Student: How does an antibody grip a site where charges and greasy side chains sit together? The target is the nickel binding C-terminal domain-containing protein of transcription factor NikR, from Fervidicoccus.
Target sequence: MYVAQMKWKTSEGNVAGALLIHYNHEVRGLEEKLTDTQHDFLDVIVSSLHVHLTKEECMLVVVVKGDVKRIRELVDEISKLRGIKSWQFSSVNLVT
Starting Fv, each chain numbered sequentially: VH: QVQLVQSGAEVKKPGSSVKVSCKASGGSLSKRGVSWVRQAPGQGLEWMGGISLFFDDTNYAQKFQGRVTITADESSAYMELSSLRSEDTAVYYCATPMGPLPSSYLDYWGQGTLVTVSS VL: DIQMTQSPSTLSASVGDRVTITCRASQNINNRLAWYQQKPGKAPNLLIYKASRLETGVPSRFSGSGSGTEFTLTISSLQPDDLATYYCQQYYSGSTFGQGTKVEVK

The predicted pose of the binder on its target:
Amino acid sequence: MYVAQMKWKTSEGNVAGALLIHYNHEVRGLEEKLTDTQHDFLDVIVSSLHVHLTKEECMLVVVVKGDVKRIRELVDEISKLRGIKSWQFSSVNLVT
Amino acid sequence: QVQLVQSGAEVKKPGSSVKVSCKASGGSLSKRGVSWVRQAPGQGLEWMGGISLFFDDTNYAQKFQGRVTITADESSAYMELSSLRSEDTAVYYCATPMGPLPSSYLDYWGQGTLVTVSS
Amino acid sequence: DIQMTQSPSTLSASVGDRVTITCRASQNINNRLAWYQQKPGKAPNLLIYKASRLETGVPSRFSGSGSGTEFTLTISSLQPDDLATYYCQQYYSGSTFGQGTKVEVK
């Protein structure tokens, strides 16, 4: 099944969404950095879900709600971590 | 790993426009921001604006708002500056961070494109 | 736009000296500050990001500090290879460079 990648279209306001992160959990220090990054963004994180895909690979789903600028920063910080294989983000604009 | 190769030097008359291209190789621009920075001879660096394909977002420095247009696709970015004046004579750089924000610190720089505006 | 003021504009120092360059933001930019080195005829090179994080491959004699509105770049023992112009950059909202600091050997 092909799932269309959603891109953010708004630069202001509140949104809700999910950040899907595919990574190799054997990369030294990566899981600590993922946890530390989530702690820096508790203002926009609703919940997270960790899924083992294989012995070496995991998927982290971070559910977010809040200020779009903060959520864009979260996506940017995650995307820069060594050991991230891919990431995707899907959002729903919130009416304020 | 990503390399940015810019189009060649240009000589322009006042009042005209210039469009500088920046081609990415060894990677895609779909999840990277691209910034444009210029430097007049003997002068400092001046950020002009940036674009993010992923966020569908473009941001311009106030000084260039209305004269600059930044566009991109997955392989290339472009900067167009209109109503050129002699003060626009500069080297124009494209640069990209690791992440998708349209403005960030800049890891990878193109070689620069000299644009000369003279009568 | 956020204004960035660098000082000094020009700095003369001897090899081995401790060199300090400062950068002041017109408003709080948290730690969203980068430092660049540029040699004549070349594109700038990133030295430091997030105010204090050293980019890969940058010599450890370079360090950065500060947050909010006041930032410093320090070269602990100046080497001949460090003769260049240095720029700060805020990337908190849009982006703005300082005017640059030229470092010369005395």
């Amino acid at each position: 099944m092909y799932v269309a990648q959603m891109k953010w279209k708004t630069s202001e306001g509140n949104v809700a969404g999910a950040l899907l992160i595919h990574y190799n959990h054997e990369v030294r220090g990566l899981e600590e950095k993922l946890t530390d990054t989530q702690h820096d963004f508790l203002d926009v994180i609703v919940s997270s879900l960790h899924v083992h895909l294989t012995k070496e690979e995991c998927m982290l789903v971070v559910v977010v709600k809040g200020d779009v600028k903060r959520i864009r920063e979260l996506v940017d910080e995650i995307s820069k971590l060594r050991g991230i294989k891919s990431w995707q983000f899907s959002s729903v604009n919130l009416v304020t | 790993q990503v390399q940015l190769v810019q189009s060649g030097a240009e000589v322009k008359k006042p009042g005209s426009s210039v469009k500088v291209s920046c081609k990415a190789s060894g990677g895609s621009l779909s999840k990277r921001g691209v910034s444009w920075v210029r430097q007049a001879p003997g002068q400092g660096l001046e950020w002009m604006g940036g674009i993010s394909l992923f966020f569908d977002d473009t941001n311009y420095a106030q000084k260039f708002q209305g004269r600059v247009t930044i566009t991109a696709d997955e392989s290339s970015a472009y900067m167009e500056l209109s109503s050129l004046r002699s003060e626009d004579t500069a080297v124009y750089y494209c640069a990209t961070p690791m992440g998708p924000l349209p403005s960030s610190y800049l890891d990878y720089w193109g070689q620069g494109t000299l644009v000369t505006v003279s009568s | 736009d956020i204004q960035m003021t660098q000082s000094p504009s020009t700095l003369s120092a001897s090899v081995g000296d401790r060199v300090t360059i400062t950068c002041r933001a017109s408003q709080n930019i948290n730690n969203r500050l980068a430092w660049y080195q540029q040699k004549p005829g070349k594109a700038p090179n990133l030295l430091i990001y997030k105010a204090s994080r050293l980019e890969t491959g940058v010599p450890s004699r370079f360090s950065g500090s500060g947050s909010g509105t006041e930032f410093t770049l320090t070269i602990s023992s100046l080497q001949p290879d460090d003769l260049a112009t240095y720029y700060c950059q805020q990337y908190y909202s849009g982006s703005t460079f300082g005017q640059g600091t030229k470092v010369e050997v005395k």

Tutor: It has to complement both. A target helix presents R72, D76, E77 and K80, near strand aromatics W87 and F89. All structures and binding effects here are computed, not measured.

Student: If we introduce heavy G99W and light R32Y, should we expect improvement?

Tutor: No, expect a large decline, with no reliable pose. Heavy G99 grazes target D76, S79 and K80, so tryptophan may not fit. Tyrosine also cannot replace light R32's salt bridge to target E77.

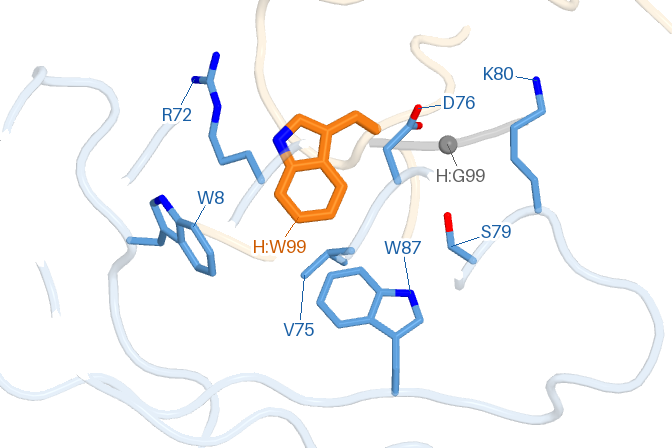
Heavy G99W near target D76, S79 and K80, with old side chains gray, new ones orange and target residues blue. These views use one predicted model apiece and draw its polar contacts as dashes; the text counts only contacts that most of the models share.

Student: Does heavy L53R with heavy L101P outperform the current lead?

Tutor: No, it is predicted to underperform badly, and its placement is uncertain. Heavy L53 has no stable contact, but L101 rests against target R72 and D76, hydrogen-bonding to D76 through its backbone. Proline could disrupt that, though neither edit is isolated.

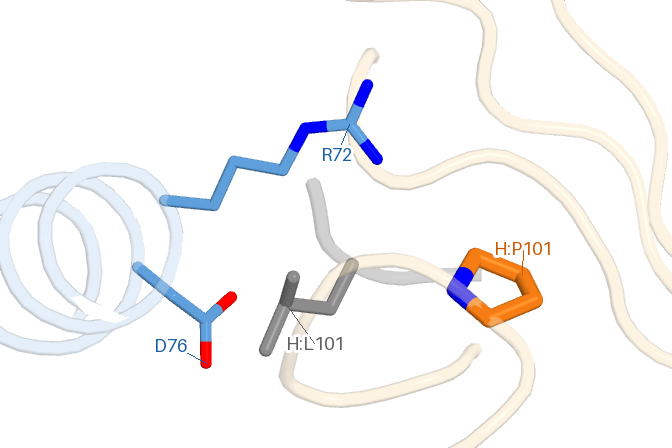
Heavy L101P, overlaid on the lead's pose, near target R72 and D76.

Student: True or false: heavy S30G with light R32Y would outperform the lead.

Tutor: False, the prediction is far worse, without a dependable pose. Heavy S30 makes no lasting contact, so losing the light R32 bridge to target E77 is a suspect, although glycine might also loosen CDR-H1.

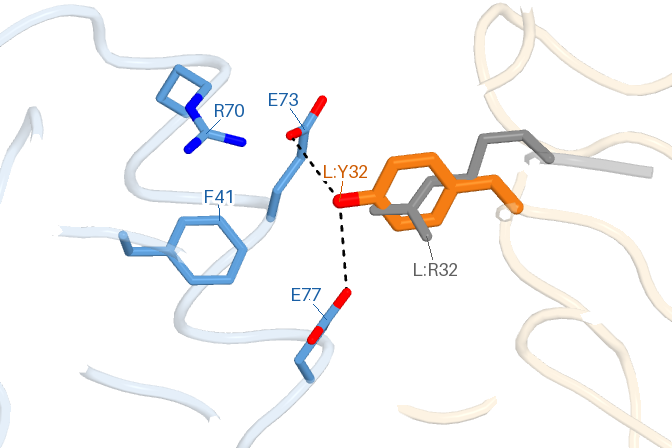
Light R32Y near target E73 and E77.

Student: Should we expect improvement from heavy D57S, heavy Y105W and light R32I?

Tutor: No, expect a steep decline and no trustworthy pose. Neutral replacements cannot keep the salt bridges from heavy D57 to target R72 and light R32 to target E77. Heavy 105 also grows where it meets target K80.

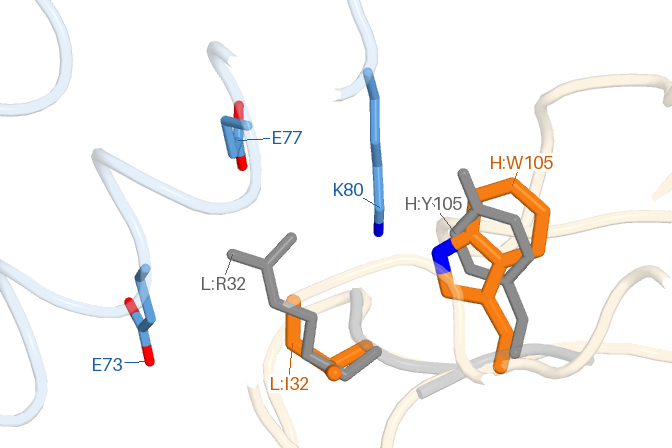
Light R32I and heavy Y105W, overlaid on the lead's pose, near target E73, E77 and K80.

Student: Does heavy F55W outperform the lead?

Tutor: Yes, it is predicted to, and becomes the current lead. This CDR-H2 position keeps touching target W8, R72 and V75 and now reaches F89, suggesting that the larger ring fills the patch better. Heavy D107 and light Y49 gain contact with target K80, while heavy L101 and S104 lose hydrogen bonds.

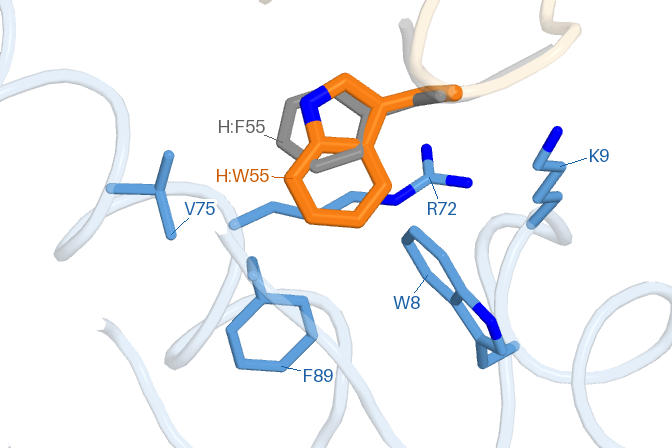
Heavy F55W among target W8, R72, V75 and F89.

Student: True or false: heavy G99S with light E55D would bind better.

Tutor: False, predicted binding is far worse. Heavy S99 hydrogen-bonds to target D76 and presses against K80, but heavy M98 loses contact with that lysine. So does light 55, where aspartate is probably too short for glutamate's salt bridge.

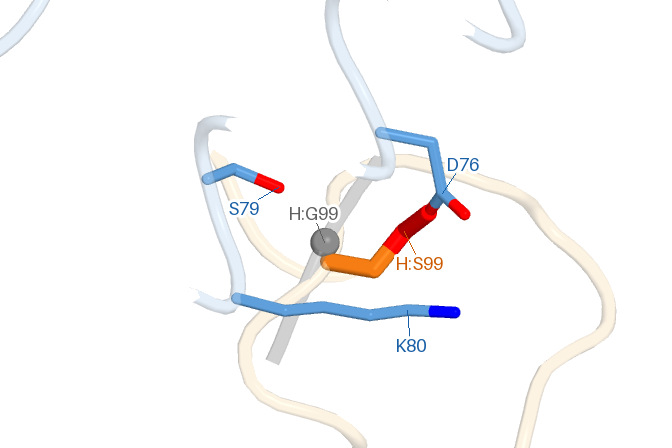
Heavy G99S beside target D76, S79 and K80.

Student: If we introduce heavy K31N and heavy W55F, should we expect improvement?

Tutor: No, expect a decline. Heavy N31 still touches target W87 but loses lysine's hydrogen bond to its backbone. Heavy F55 falls short of target F89, and heavy D107 and light Y49 release target K80.

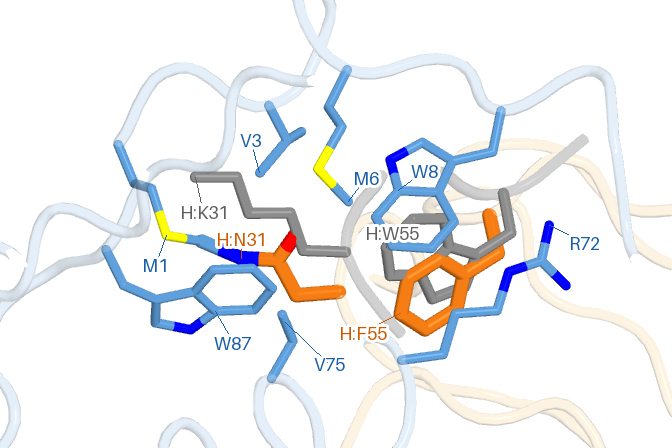
Heavy W55F and K31N near target W8, R72, V75 and W87.

Student: Does heavy D57Y outperform the lead?

Tutor: No, it is predicted to fall far behind, with no convincing pose. Aspartate pairs with target R72, and since this edit stands alone, it suggests that a small, negative side chain matters here.

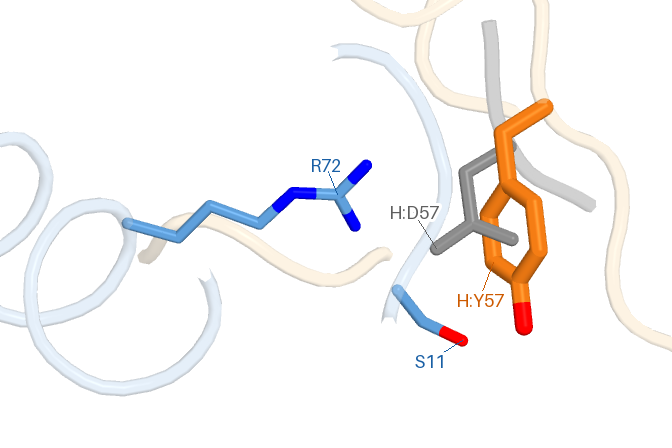
Heavy D57Y, overlaid on the lead's pose, near target S11 and R72.

Student: True or false: heavy W55F, P100A and Y105E together would beat the lead.

Tutor: False, they are predicted to do much worse. In a shifted pose, heavy E105 gains a salt bridge to target K80 as heavy D107 loses its own. Heavy A100 forms backbone hydrogen bonds to target D76 and S79 but gives up proline's packing on D76 and W87, and heavy F55 misses target F89. Lost packing may outweigh the polar gains.

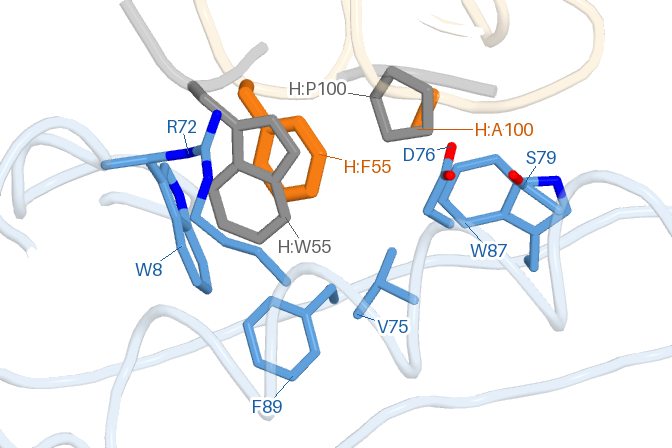
Heavy W55F and P100A near target D76, W87 and F89.

Student: Should we expect improvement from heavy G99F and Y105V?

Tutor: No, expect a large decline and an unresolved pose. Phenylalanine may crowd target D76 and S79, which glycine only brushes, while valine offers target K80 less surface than tyrosine.

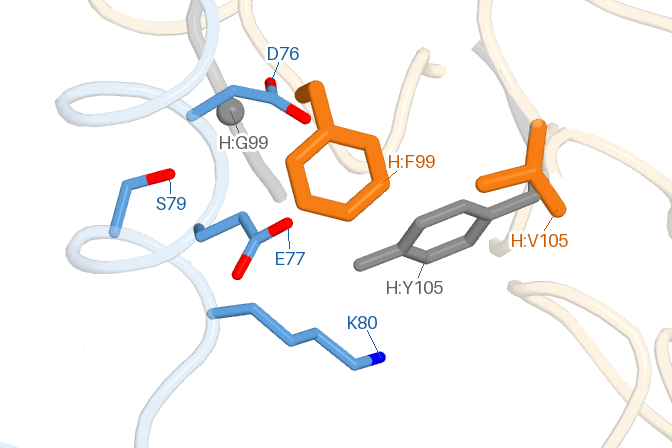
Heavy G99F and Y105V, overlaid on the lead's pose, near target D76, S79 and K80.

Student: Does heavy K31Y with heavy W55L outperform the lead?

Tutor: No, it is predicted to underperform greatly, with no credible pose. The edits replace the lysine that hydrogen-bonds to target W87 and the ring that spans target W8, R72, V75 and F89. Either could be responsible.

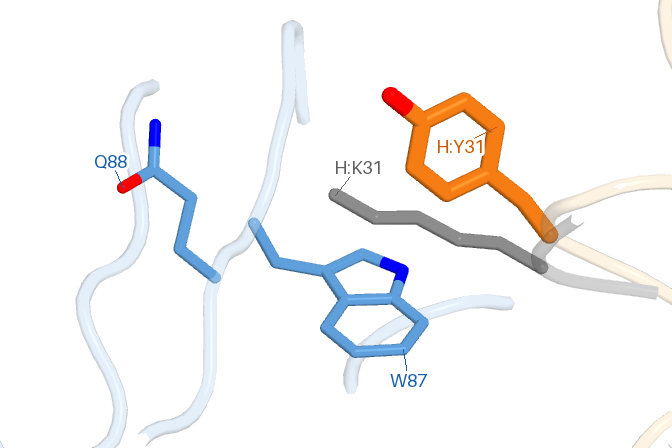
Heavy K31Y, overlaid on the lead's pose, near target W87 and Q88.

Student: True or false: heavy F54Y, L101R and D107Q would improve binding.

Tutor: False, the prediction is much poorer and the pose unreliable. Heavy F54 lies against target W8, W87 and F89, and tyrosine at least keeps a ring. Arginine at heavy 101 might repel target R72, and glutamine cannot keep heavy D107's salt bridge to target K80.

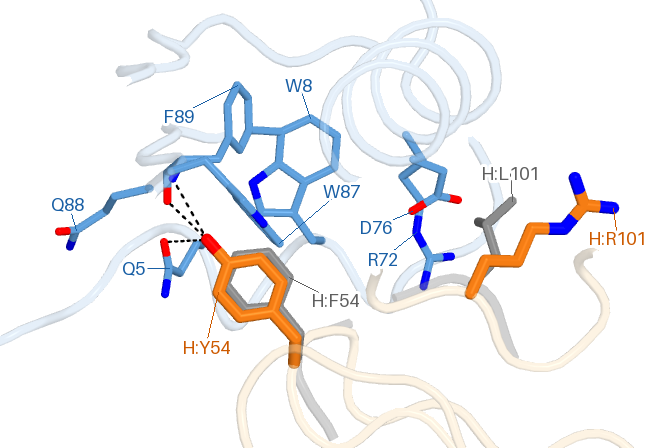
Heavy F54Y and L101R near target R72, D76, W87 and F89.

Student: If we introduce heavy F54Y, heavy Y105E and light K50Y, should we expect improvement?

Tutor: Yes, improvement is expected, making this the current lead. The pose shifts, and heavy Y54 leaves target W8, keeps W87 and F89, and hydrogen-bonds to the F89 backbone. Heavy E105 takes over the target K80 salt bridge from heavy D107. Light Y50 trades a bridge to target E77 for packing against E77 and K80. Both heavy edits also appear in losing candidates, so credit belongs to the combination.

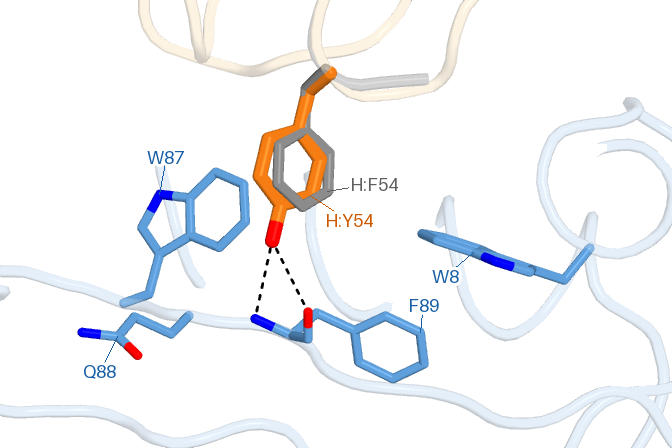
Heavy F54Y beside target W87, Q88 and F89.

Student: Does heavy G99A outperform the lead?

Tutor: No, it is predicted to underperform. Alanine packs against target D76 and K80, which glycine only skims, and light Y50 gains a hydrogen bond to target K80. Those gains don't explain the decline; perhaps CDR-H3 needs glycine's small size or backbone freedom.

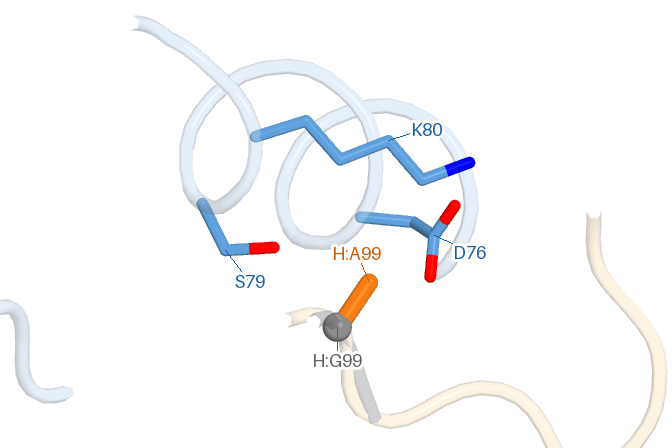
Heavy G99A beside target D76, S79 and K80.

Student: True or false: heavy P97G with M98L would outperform the lead.

Tutor: True, it is predicted to, and becomes the current lead. Heavy 97 has no steady contact either way, and leucine, like methionine, lies against target K80. Light Y50 gains a hydrogen bond to target D76, while heavy S104 loses its bond to target K80. The loop may settle better, but the edits cannot be separated.

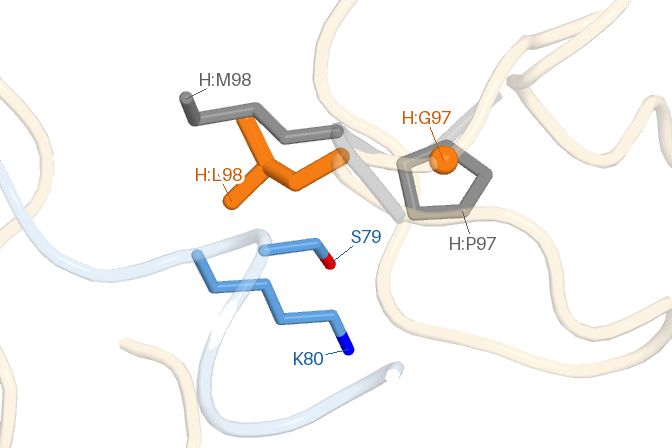
Heavy M98L and P97G near target S79 and K80.

Student: Should we expect improvement from heavy L101I?

Tutor: No, expect a large decline. Both isomers touch target D76, and light R32 and Y50 even gain contacts with target E73 and E77, respectively. Contacts leave this unexplained, though branching beside the backbone might strain CDR-H3.

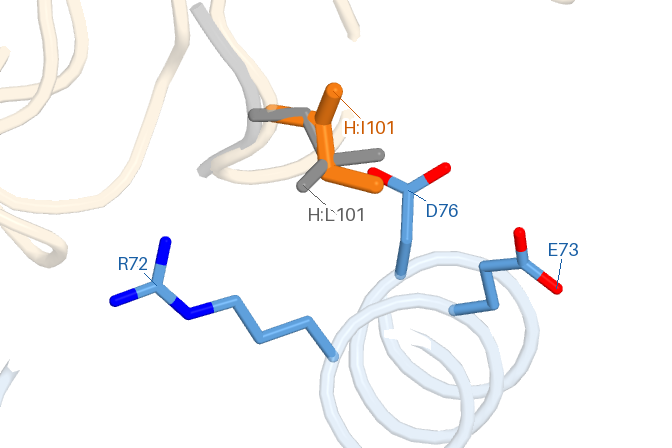
Heavy L101I near target R72, E73 and D76.

Student: Which design is best overall?

Tutor: The one carrying heavy F54Y, F55W, P97G, M98L and Y105E with light K50Y. It is predicted to bind far better than the start, with moderate confidence in its interface.
Final sequence: VH: QVQLVQSGAEVKKPGSSVKVSCKASGGSLSKRGVSWVRQAPGQGLEWMGGISLYWDDTNYAQKFQGRVTITADESSAYMELSSLRSEDTAVYYCATGLGPLPSSELDYWGQGTLVTVSS VL: DIQMTQSPSTLSASVGDRVTITCRASQNINNRLAWYQQKPGKAPNLLIYYASRLETGVPSRFSGSGSGTEFTLTISSLQPDDLATYYCQQYYSGSTFGQGTKVEVK

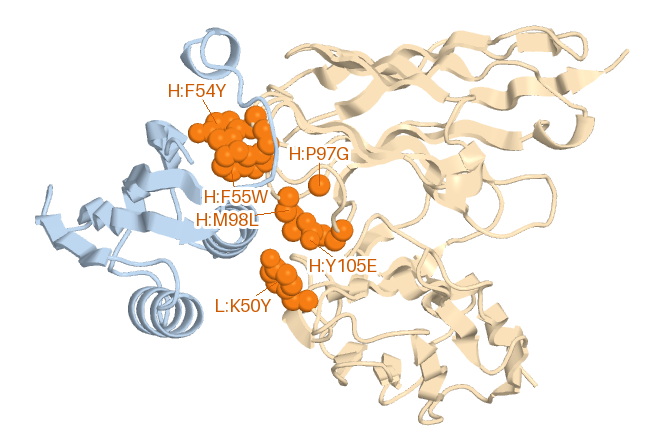
The final complex, with the target pale blue, the binder pale orange and changed side chains as orange spheres.

Student: What does this target want from a binder?

Tutor: The predictions favor aromatic cover for its greasy patch: heavy W55 against target R72, V75 and F89, and heavy Y54 against target W87 and the F89 backbone. Heavy K31 and P100 also hold target W87.

Along the helix, they favor opposite charges: heavy D57 for target R72, heavy E105 for target K80 and light R32 for target E77. Heavy L98 and light Y50 flank target K80, while heavy P100, heavy L101 and light Y50 meet target D76.

They argue against any of the tested side chains at heavy G99, isoleucine at heavy 101 and tyrosine at heavy 57. Shrinking heavy W55 or neutralizing light R32 also looks unfavorable, though that evidence comes largely from combined edits.